The target is a bacterial spermine/spermidine acetyltransferase.

Target sequence: MNIHFEAITPKNRQSVENLCLFPEQVNFIESTIDCLKEADEVPQWKPVAIYDECNLIGFAMYGYFDELSNCGELWLDRFLIDKKYQKKGYGKIAISALIQKITKEYHCKKIHLSVYDINKTAIHIYKEIGFYFNGKFDTKGEKIMVYDVF

Starting binder sequence: DPDRATFSYRIEPNPDDPALVDVTLTARRGGASARRVKPLPAADTDLINARLAEYAAKPLDPSKPLLRQLPKIARHLRRYIKNGGKDDLRPN

Here is the predicted structure of the unmutated complex.
Amino acid sequence: MNIHFEAITPKNRQSVENLCLFPEQVNFIESTIDCLKEADEVPQWKPVAIYDECNLIGFAMYGYFDELSNCGELWLDRFLIDKKYQKKGYGKIAISALIQKITKEYHCKKIHLSVYDINKTAIHIYKEIGFYFNGKFDTKGEKIMVYDVF
Amino acid sequence: DPDRATFSYRIEPNPDDPALVDVTLTARRGGASARRVKPLPAADTDLINARLAEYAAKPLDPSKPLLRQLPKIARHLRRYIKNGGKDDLRPN
């Protein structure tokens, strides 16, 4: 596996919008079309395509929000792997690579994400990587998890 | 006393398309504000009002960036409308 990330451009946007999930996941994961529309309007969001070699395998979106403090907050808002590539070990490897990219790109101390408590699979993967619950909740009651950057 | 963050909204006819309404979301904390405008189906105006009134009745989390919170509200609203006025229990 050789995981890397690319910006969304006119050349890859349609392919990214066509990424597919299993039917049972559709309610957990917002569509890439909606994410890209939001990123067009919110300059803090950075959408990226996830590749293994030349194969488009997934999508992520993260953003840095500095309105409240000197150190701002880094949020991982979206992470998905196309159904063709799921359950093949891509998920954990790609999220670990994304964290390395974020930490090189930003001098942030923490990476935040939110997850519904019923998403036990995602929580397990995030805990294995090193995320922990900080005891706080997001807008609709999602639990907030944090990764400390050293 | 911690900073308070308040949420308000406005629903107006879309000037370019009568099948749409423009939904303006506004959040304020101290002197700072953030705004988001989303065109949505005019036929859903009652559902839009009902949902946004629920958000307006609660304070926003003052410890979180306003520019992150408004898009989250907009996502939840769009899913609520798409689901015919039912909560989507699992959005990110």

All structures and all gains or losses in binding described here are computed predictions, and none has been checked by measurement.

## Mutant 1: position 55

The change is Y to W at position 55, in the binder's first helix, where tyrosine packs on target T139. Predicted binding is about the same, so the starting design remains the parent.

Tryptophan rests on target K140 instead, and binder D87 loses its salt bridge to that lysine, while binder R36 gains one with target E41. The larger ring seems only to trade contacts.

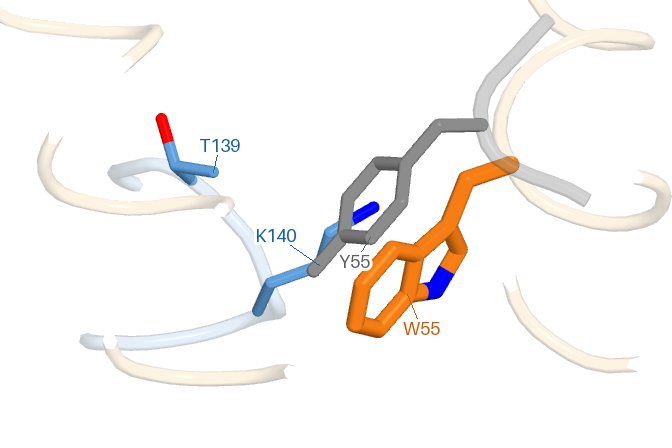
Y to W at position 55 near target T139 and K140, with the old side chain gray, the new one orange and target residues blue. Each close-up shows one of several predicted models, with close polar atoms joined by dashes; the text follows the consensus of the predictions, so the two can differ.

## Mutant 2: position 92

At the binder's C-terminus, the change is N to D at position 92. The asparagine only grazes target D77, R78 and S114. The model sees no real difference in binding, and the parent stays.

Aspartate forms a salt bridge with target R78 but also lies near target E142. Attraction and repulsion may cancel.

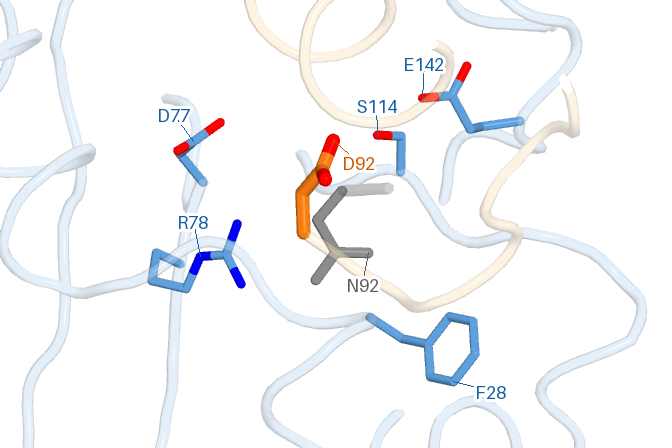
N to D at position 92, with target F28, D77, R78, S114 and E142.

## Mutant 3: positions 68 and 87

This mutant combines R to Y at position 68 with D to Q at position 87. R68, in the binder's second helix, packs on target W45, F65 and W75 and forms a salt bridge with D138. Binder D87, in a loop, pairs with target K140. Together the changes are expected to hurt, and neither is kept.

The model cannot place this binder reliably. Both changes remove a charge pairing, but their effects cannot be separated.

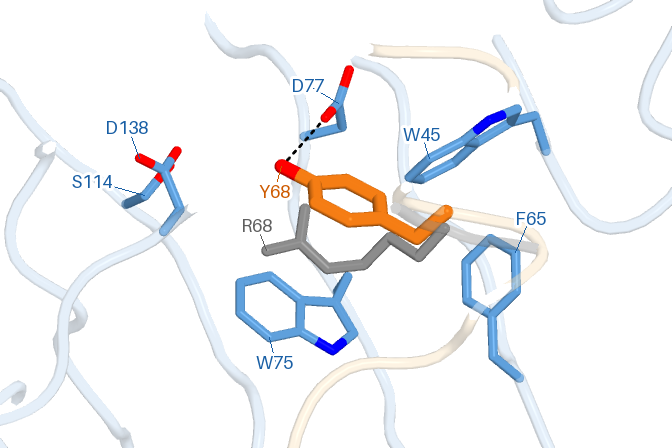
R to Y at position 68, with target W45, F65, W75, D77, S114 and D138.

## Mutant 4: positions 68 and 90

Here the changes are R to K at position 68 and R to Q at position 90. Binder R68 lies against the target's aromatic patch and D138, while the loop residue R90 packs on target N27 and F28. Predicted binding is weaker, so the parent is unchanged.

Again no trustworthy bound structure emerges. Lysine keeps the charge but lacks arginine's flat end, which stacks well on rings. That could matter, though the change at 90 may equally be responsible.

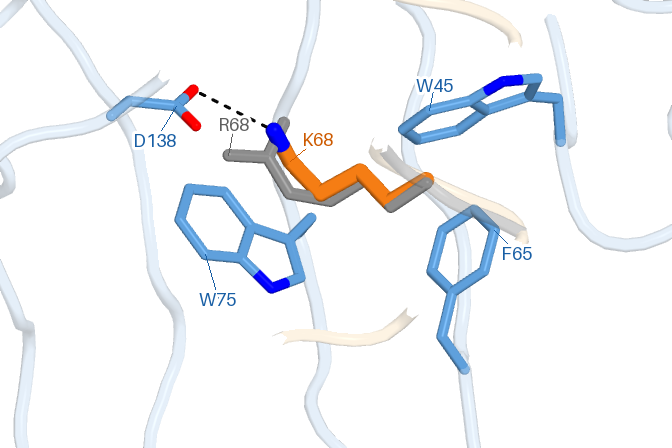
R to K at position 68, with target W45, F65, W75 and D138.

## Mutant 5: positions 32 and 67

The changes are A to D at position 32 and L to A at position 67. Binder A32, in the third strand, has no lasting contact with the target. Binder L67, in the second helix, hydrogen bonds through its backbone to target E67. This mutant is predicted to bind more tightly and becomes the parent.

Alanine keeps the backbone bond and packs on target F65, while binder R68 loses touch with target W45. D32 makes no regular contact. A smaller residue at 67 may let the helix settle better, but neither change is tested alone.

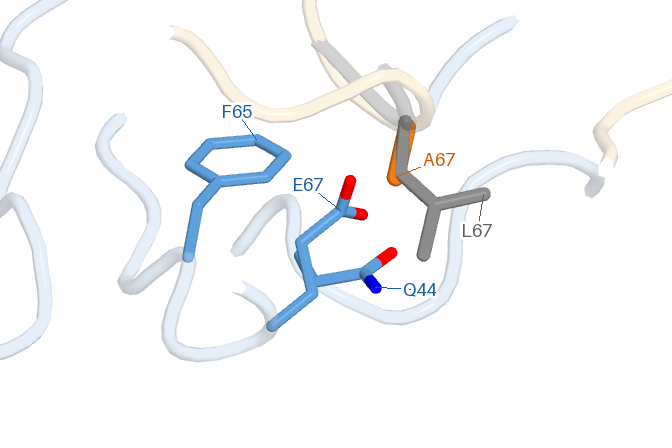
L to A at position 67, with target Q44, F65 and E67.

## Mutant 6: position 88

Next is D to E at position 88, a binder loop residue that just brushes target F28 and Y116. Predicted binding hardly moves, and the change is not carried forward.

Glutamate merely skims target N27 and F28, and binder H76 adds packing on target T139. Either acid seems too peripheral to matter much.

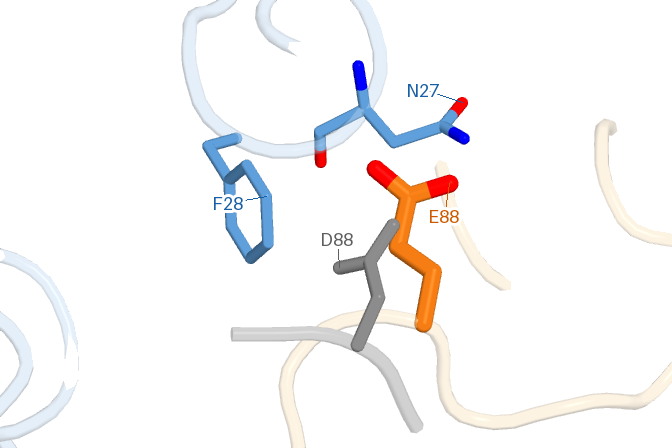
D to E at position 88, with target N27 and F28.

## Mutant 7: positions 64 and 68

This mutant pairs K to R at position 64 with R to Y at position 68. The binder's loop residue K64 makes only glancing contact with target E67, L68, F137 and I144. Binder R68 packs on target F65 and W75 and pairs with D138. By the model, the mutant is more likely to bind, and it becomes the parent.

R64 hydrogen bonds to the backbone of target F137. Y68 packs on target W45, F65, W75 and D138 and hydrogen bonds to D138, although binder A67 loses its contacts. Tyrosine plausibly suits this site by offering a ring to the aromatics and a hydroxyl to the acid. The same change appears in mutant 3, with a different partner and parent, so the credit belongs to the combination.

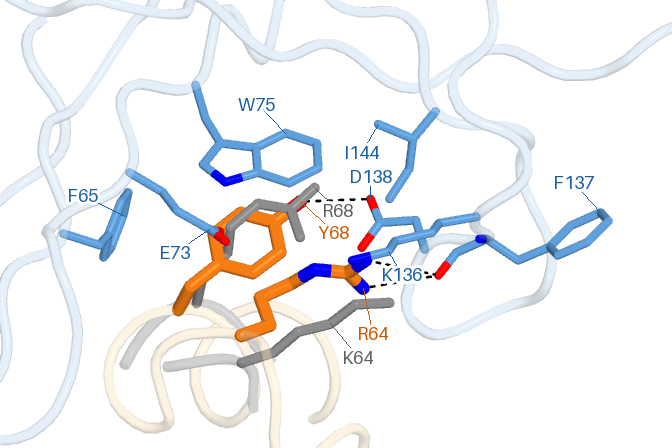
R to Y at position 68 and K to R at position 64, with target F65, E73, W75, K136, F137, D138 and I144.

## Mutant 8: positions 64 and 90

The changes are R to I at position 64 and R to E at position 90. In the parent, R64 bonds to the backbone of target F137, and R90 scarcely reaches target N27. Predicted binding is much weaker, and both are discarded.

The binder shifts on the target. I64 packs on target W75, E90 has no stable contact, and binder Y68 loses its hydrogen bond to target D138. Isoleucine's side chain cannot donate a hydrogen bond, and the pair makes the binder more negative against an acidic surface. Either effect could contribute.

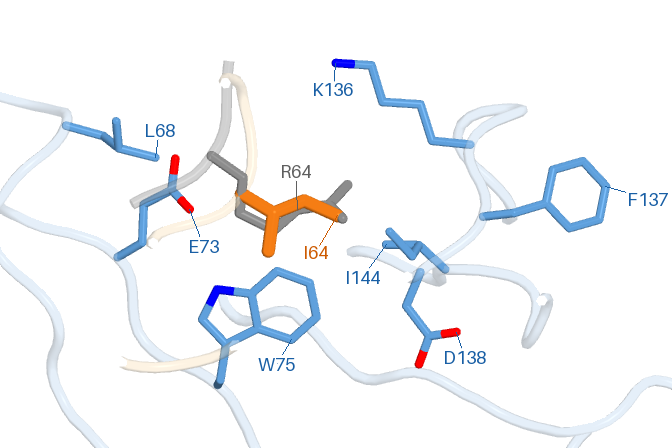
R to I at position 64, with target L68, E73, W75, K136, F137, D138 and I144.

## Mutant 9: position 75

The change is R to Q at position 75, in the binder's second helix. The arginine packs on target E38 and forms salt bridges with E38 and D77, despite lying near target R78. This is expected to hurt a great deal, so the parent stands.

Glutamine keeps only the packing on E38. Binder K72 switches from target D138 to D77, and binder Y68 also loses D138. The acids around position 75 appear to need a positive partner, and recruiting K72 may unsettle the neighboring site.

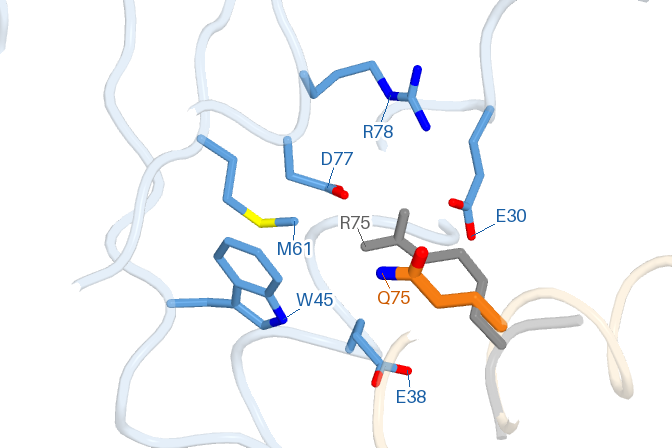
R to Q at position 75, with target E30, E38, W45, M61, D77 and R78.

## Mutant 10: position 75

Now the change is R to E at position 75, replacing the same arginine that bridges target E38 and D77. The mutant is predicted to bind far more weakly and is dropped.

The model finds no dependable placement. Glutamate would put a negative charge among acids. Since neutral glutamine also fares badly, losing the positive charge is probably costly in itself.

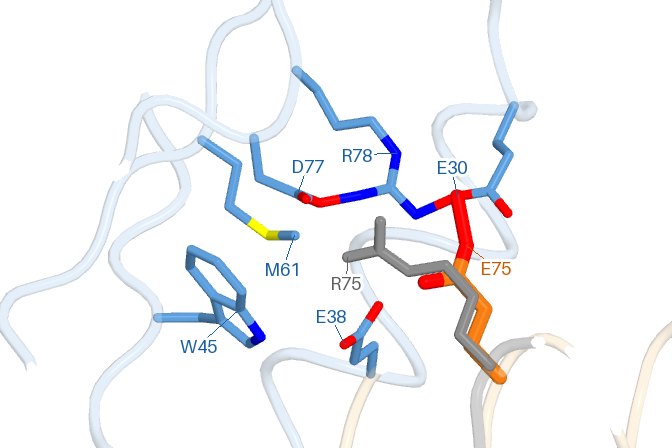
R to E at position 75, with target E30, E38, W45, M61, D77 and R78.

## Mutant 11: position 69

The change is Q to N at position 69, a residue in the binder's second helix with no consistent target contact. By the model, this mutant is much less likely to bind, and Q69 is retained.

Asparagine makes no lasting contact either. However, binder R64 and Y68 lose their hydrogen bonds to target F137 and D138, and binder D61 moves up against D138, acid beside acid. The effect seems indirect: asparagine favors helices less than glutamine does and may disturb the start of this one.

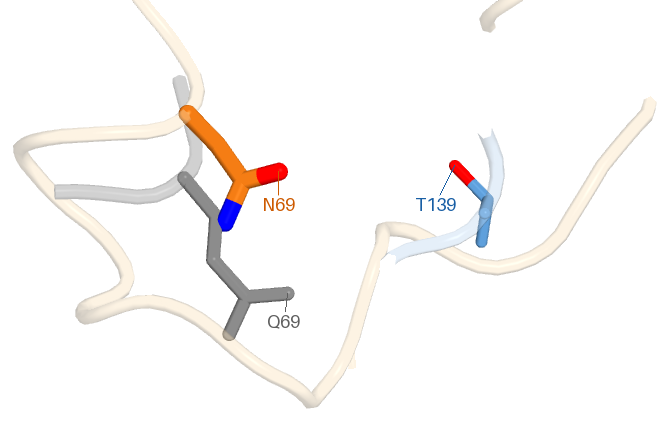
Q to N at position 69, with target T139.

## Mutant 12: position 71

In the same helix, the change is P to V at position 71, where proline packs on target V42. It is expected to help, and the mutant becomes the parent.

Valine packs on target V42, W45 and F65. Elsewhere, binder R90 pairs with target E30 and the backbone of binder N92 bonds to target R78, while binder R64 lets go of target F137. The branched nonpolar side chain probably fills this hydrophobic patch better, and it restores a backbone NH to the helix.

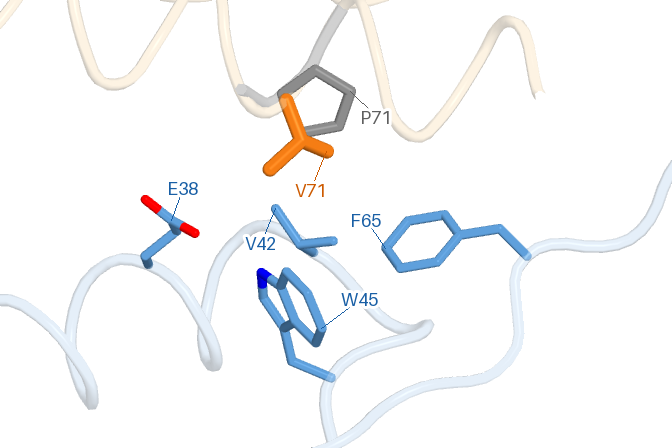
P to V at position 71, with target E38, V42, W45 and F65.

## Mutant 13: position 91

The change is P to L at position 91, in the binder's tail, where proline lies on target F28 and Y116. Predicted binding is stronger, making this the new parent.

L91 packs on target F28, I29 and E30 and forms a backbone-to-backbone hydrogen bond with N27. Binder K72 gains a salt bridge with target E142, though binder R64 and R90 lose theirs with target D138 and E30. Leucine has the backbone NH that proline lacks and a longer nonpolar side chain, both of which likely help the tail lie along the target.

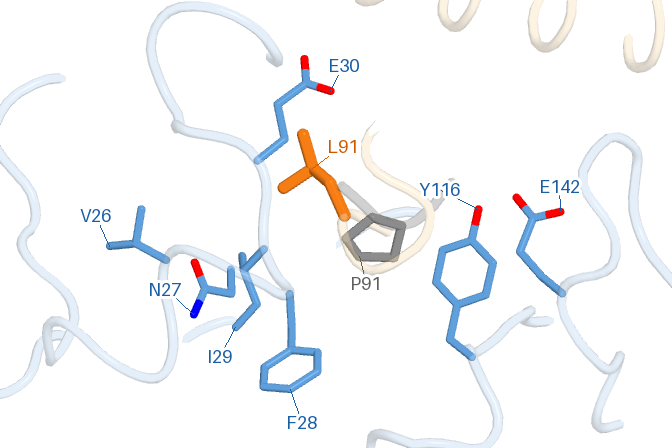
P to L at position 91, with target V26, N27, F28, I29, E30, Y116 and E142.

## Mutant 14: position 79

The change is R to Y at position 79, in the binder's second helix. This arginine forms a salt bridge with target E30 but sits close to target R78. The mutant is predicted to bind more weakly, so the parent stays.

Tyrosine packs on E30 and hydrogen bonds to target D34. Binder R75 picks up E30, while binder N92 loses its backbone bond to target F28. On this acidic patch, a positive charge seems worth more than relief from the nearby repulsion.

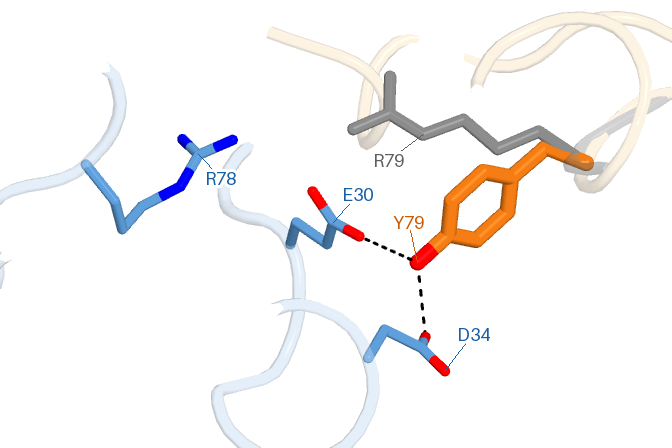
R to Y at position 79, with target E30, D34 and R78.

## Mutant 15: position 68

The change is Y to D at position 68. The binder's tyrosine packs on target W45, F65, W75 and D138 and hydrogen bonds to D138. Predicted binding is far weaker, and Y68 is kept.

The binder moves, and D68 touches only target F65. Binder K72 loses target T139 and E142, and binder R90 loses target F28. Aspartate is probably too short to cover the aromatic patch, and its charge is ill suited to a site beside D138.

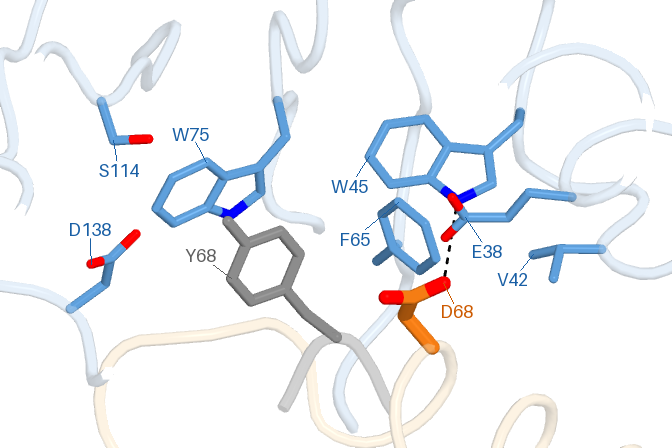
Y to D at position 68, with target E38, V42, W45, F65, W75, S114 and D138.

## What the predictions favor

The best design is mutant 13, with a confidently modelled interface and much stronger predicted binding than the start. It carries D32, R64, A67, Y68, V71 and L91.

Final binder sequence: DPDRATFSYRIEPNPDDPALVDVTLTARRGGDSARRVKPLPAADTDLINARLAEYAAKPLDPSRPLAYQLVKIARHLRRYIKNGGKDDLRLN

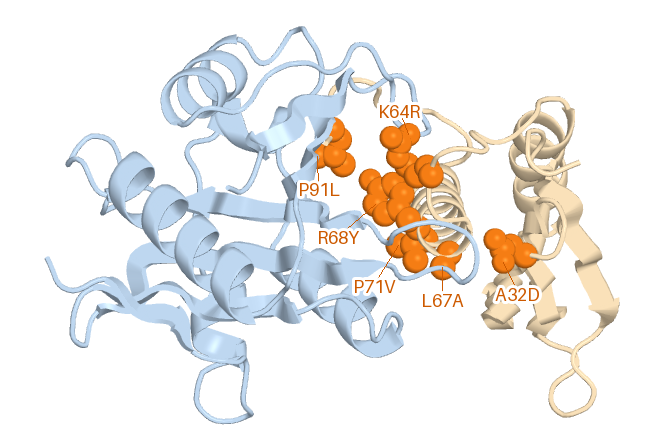
The whole final complex, with the target pale blue, the binder pale orange and side chains that differ from the start as orange spheres.

The binder's second helix carries much of the interface. Against target V42, W45, F65 and W75, the predictions favor a nonpolar valine at 71 and a large, flat side chain at 68, where tyrosine also bonds to target D138. Beside them, binder R64 pairs with target E73 and packs on W75, although its individual worth is not isolated.

The target's acids call for positive side chains. The clearest case is binder R75, facing target E38 and D77, followed by binder R79, facing target E30. Binder K72 adds salt bridges to target D138 and E142. In the tail, the model prefers leucine at 91, with its backbone bonded to target N27 and its side chain along the neighboring residues.

The predictions argue against an acid at 68 or 75, against giving up the charge at 75 or 79, and against shortening Q69 to asparagine, even though that residue makes no steady contact with the target.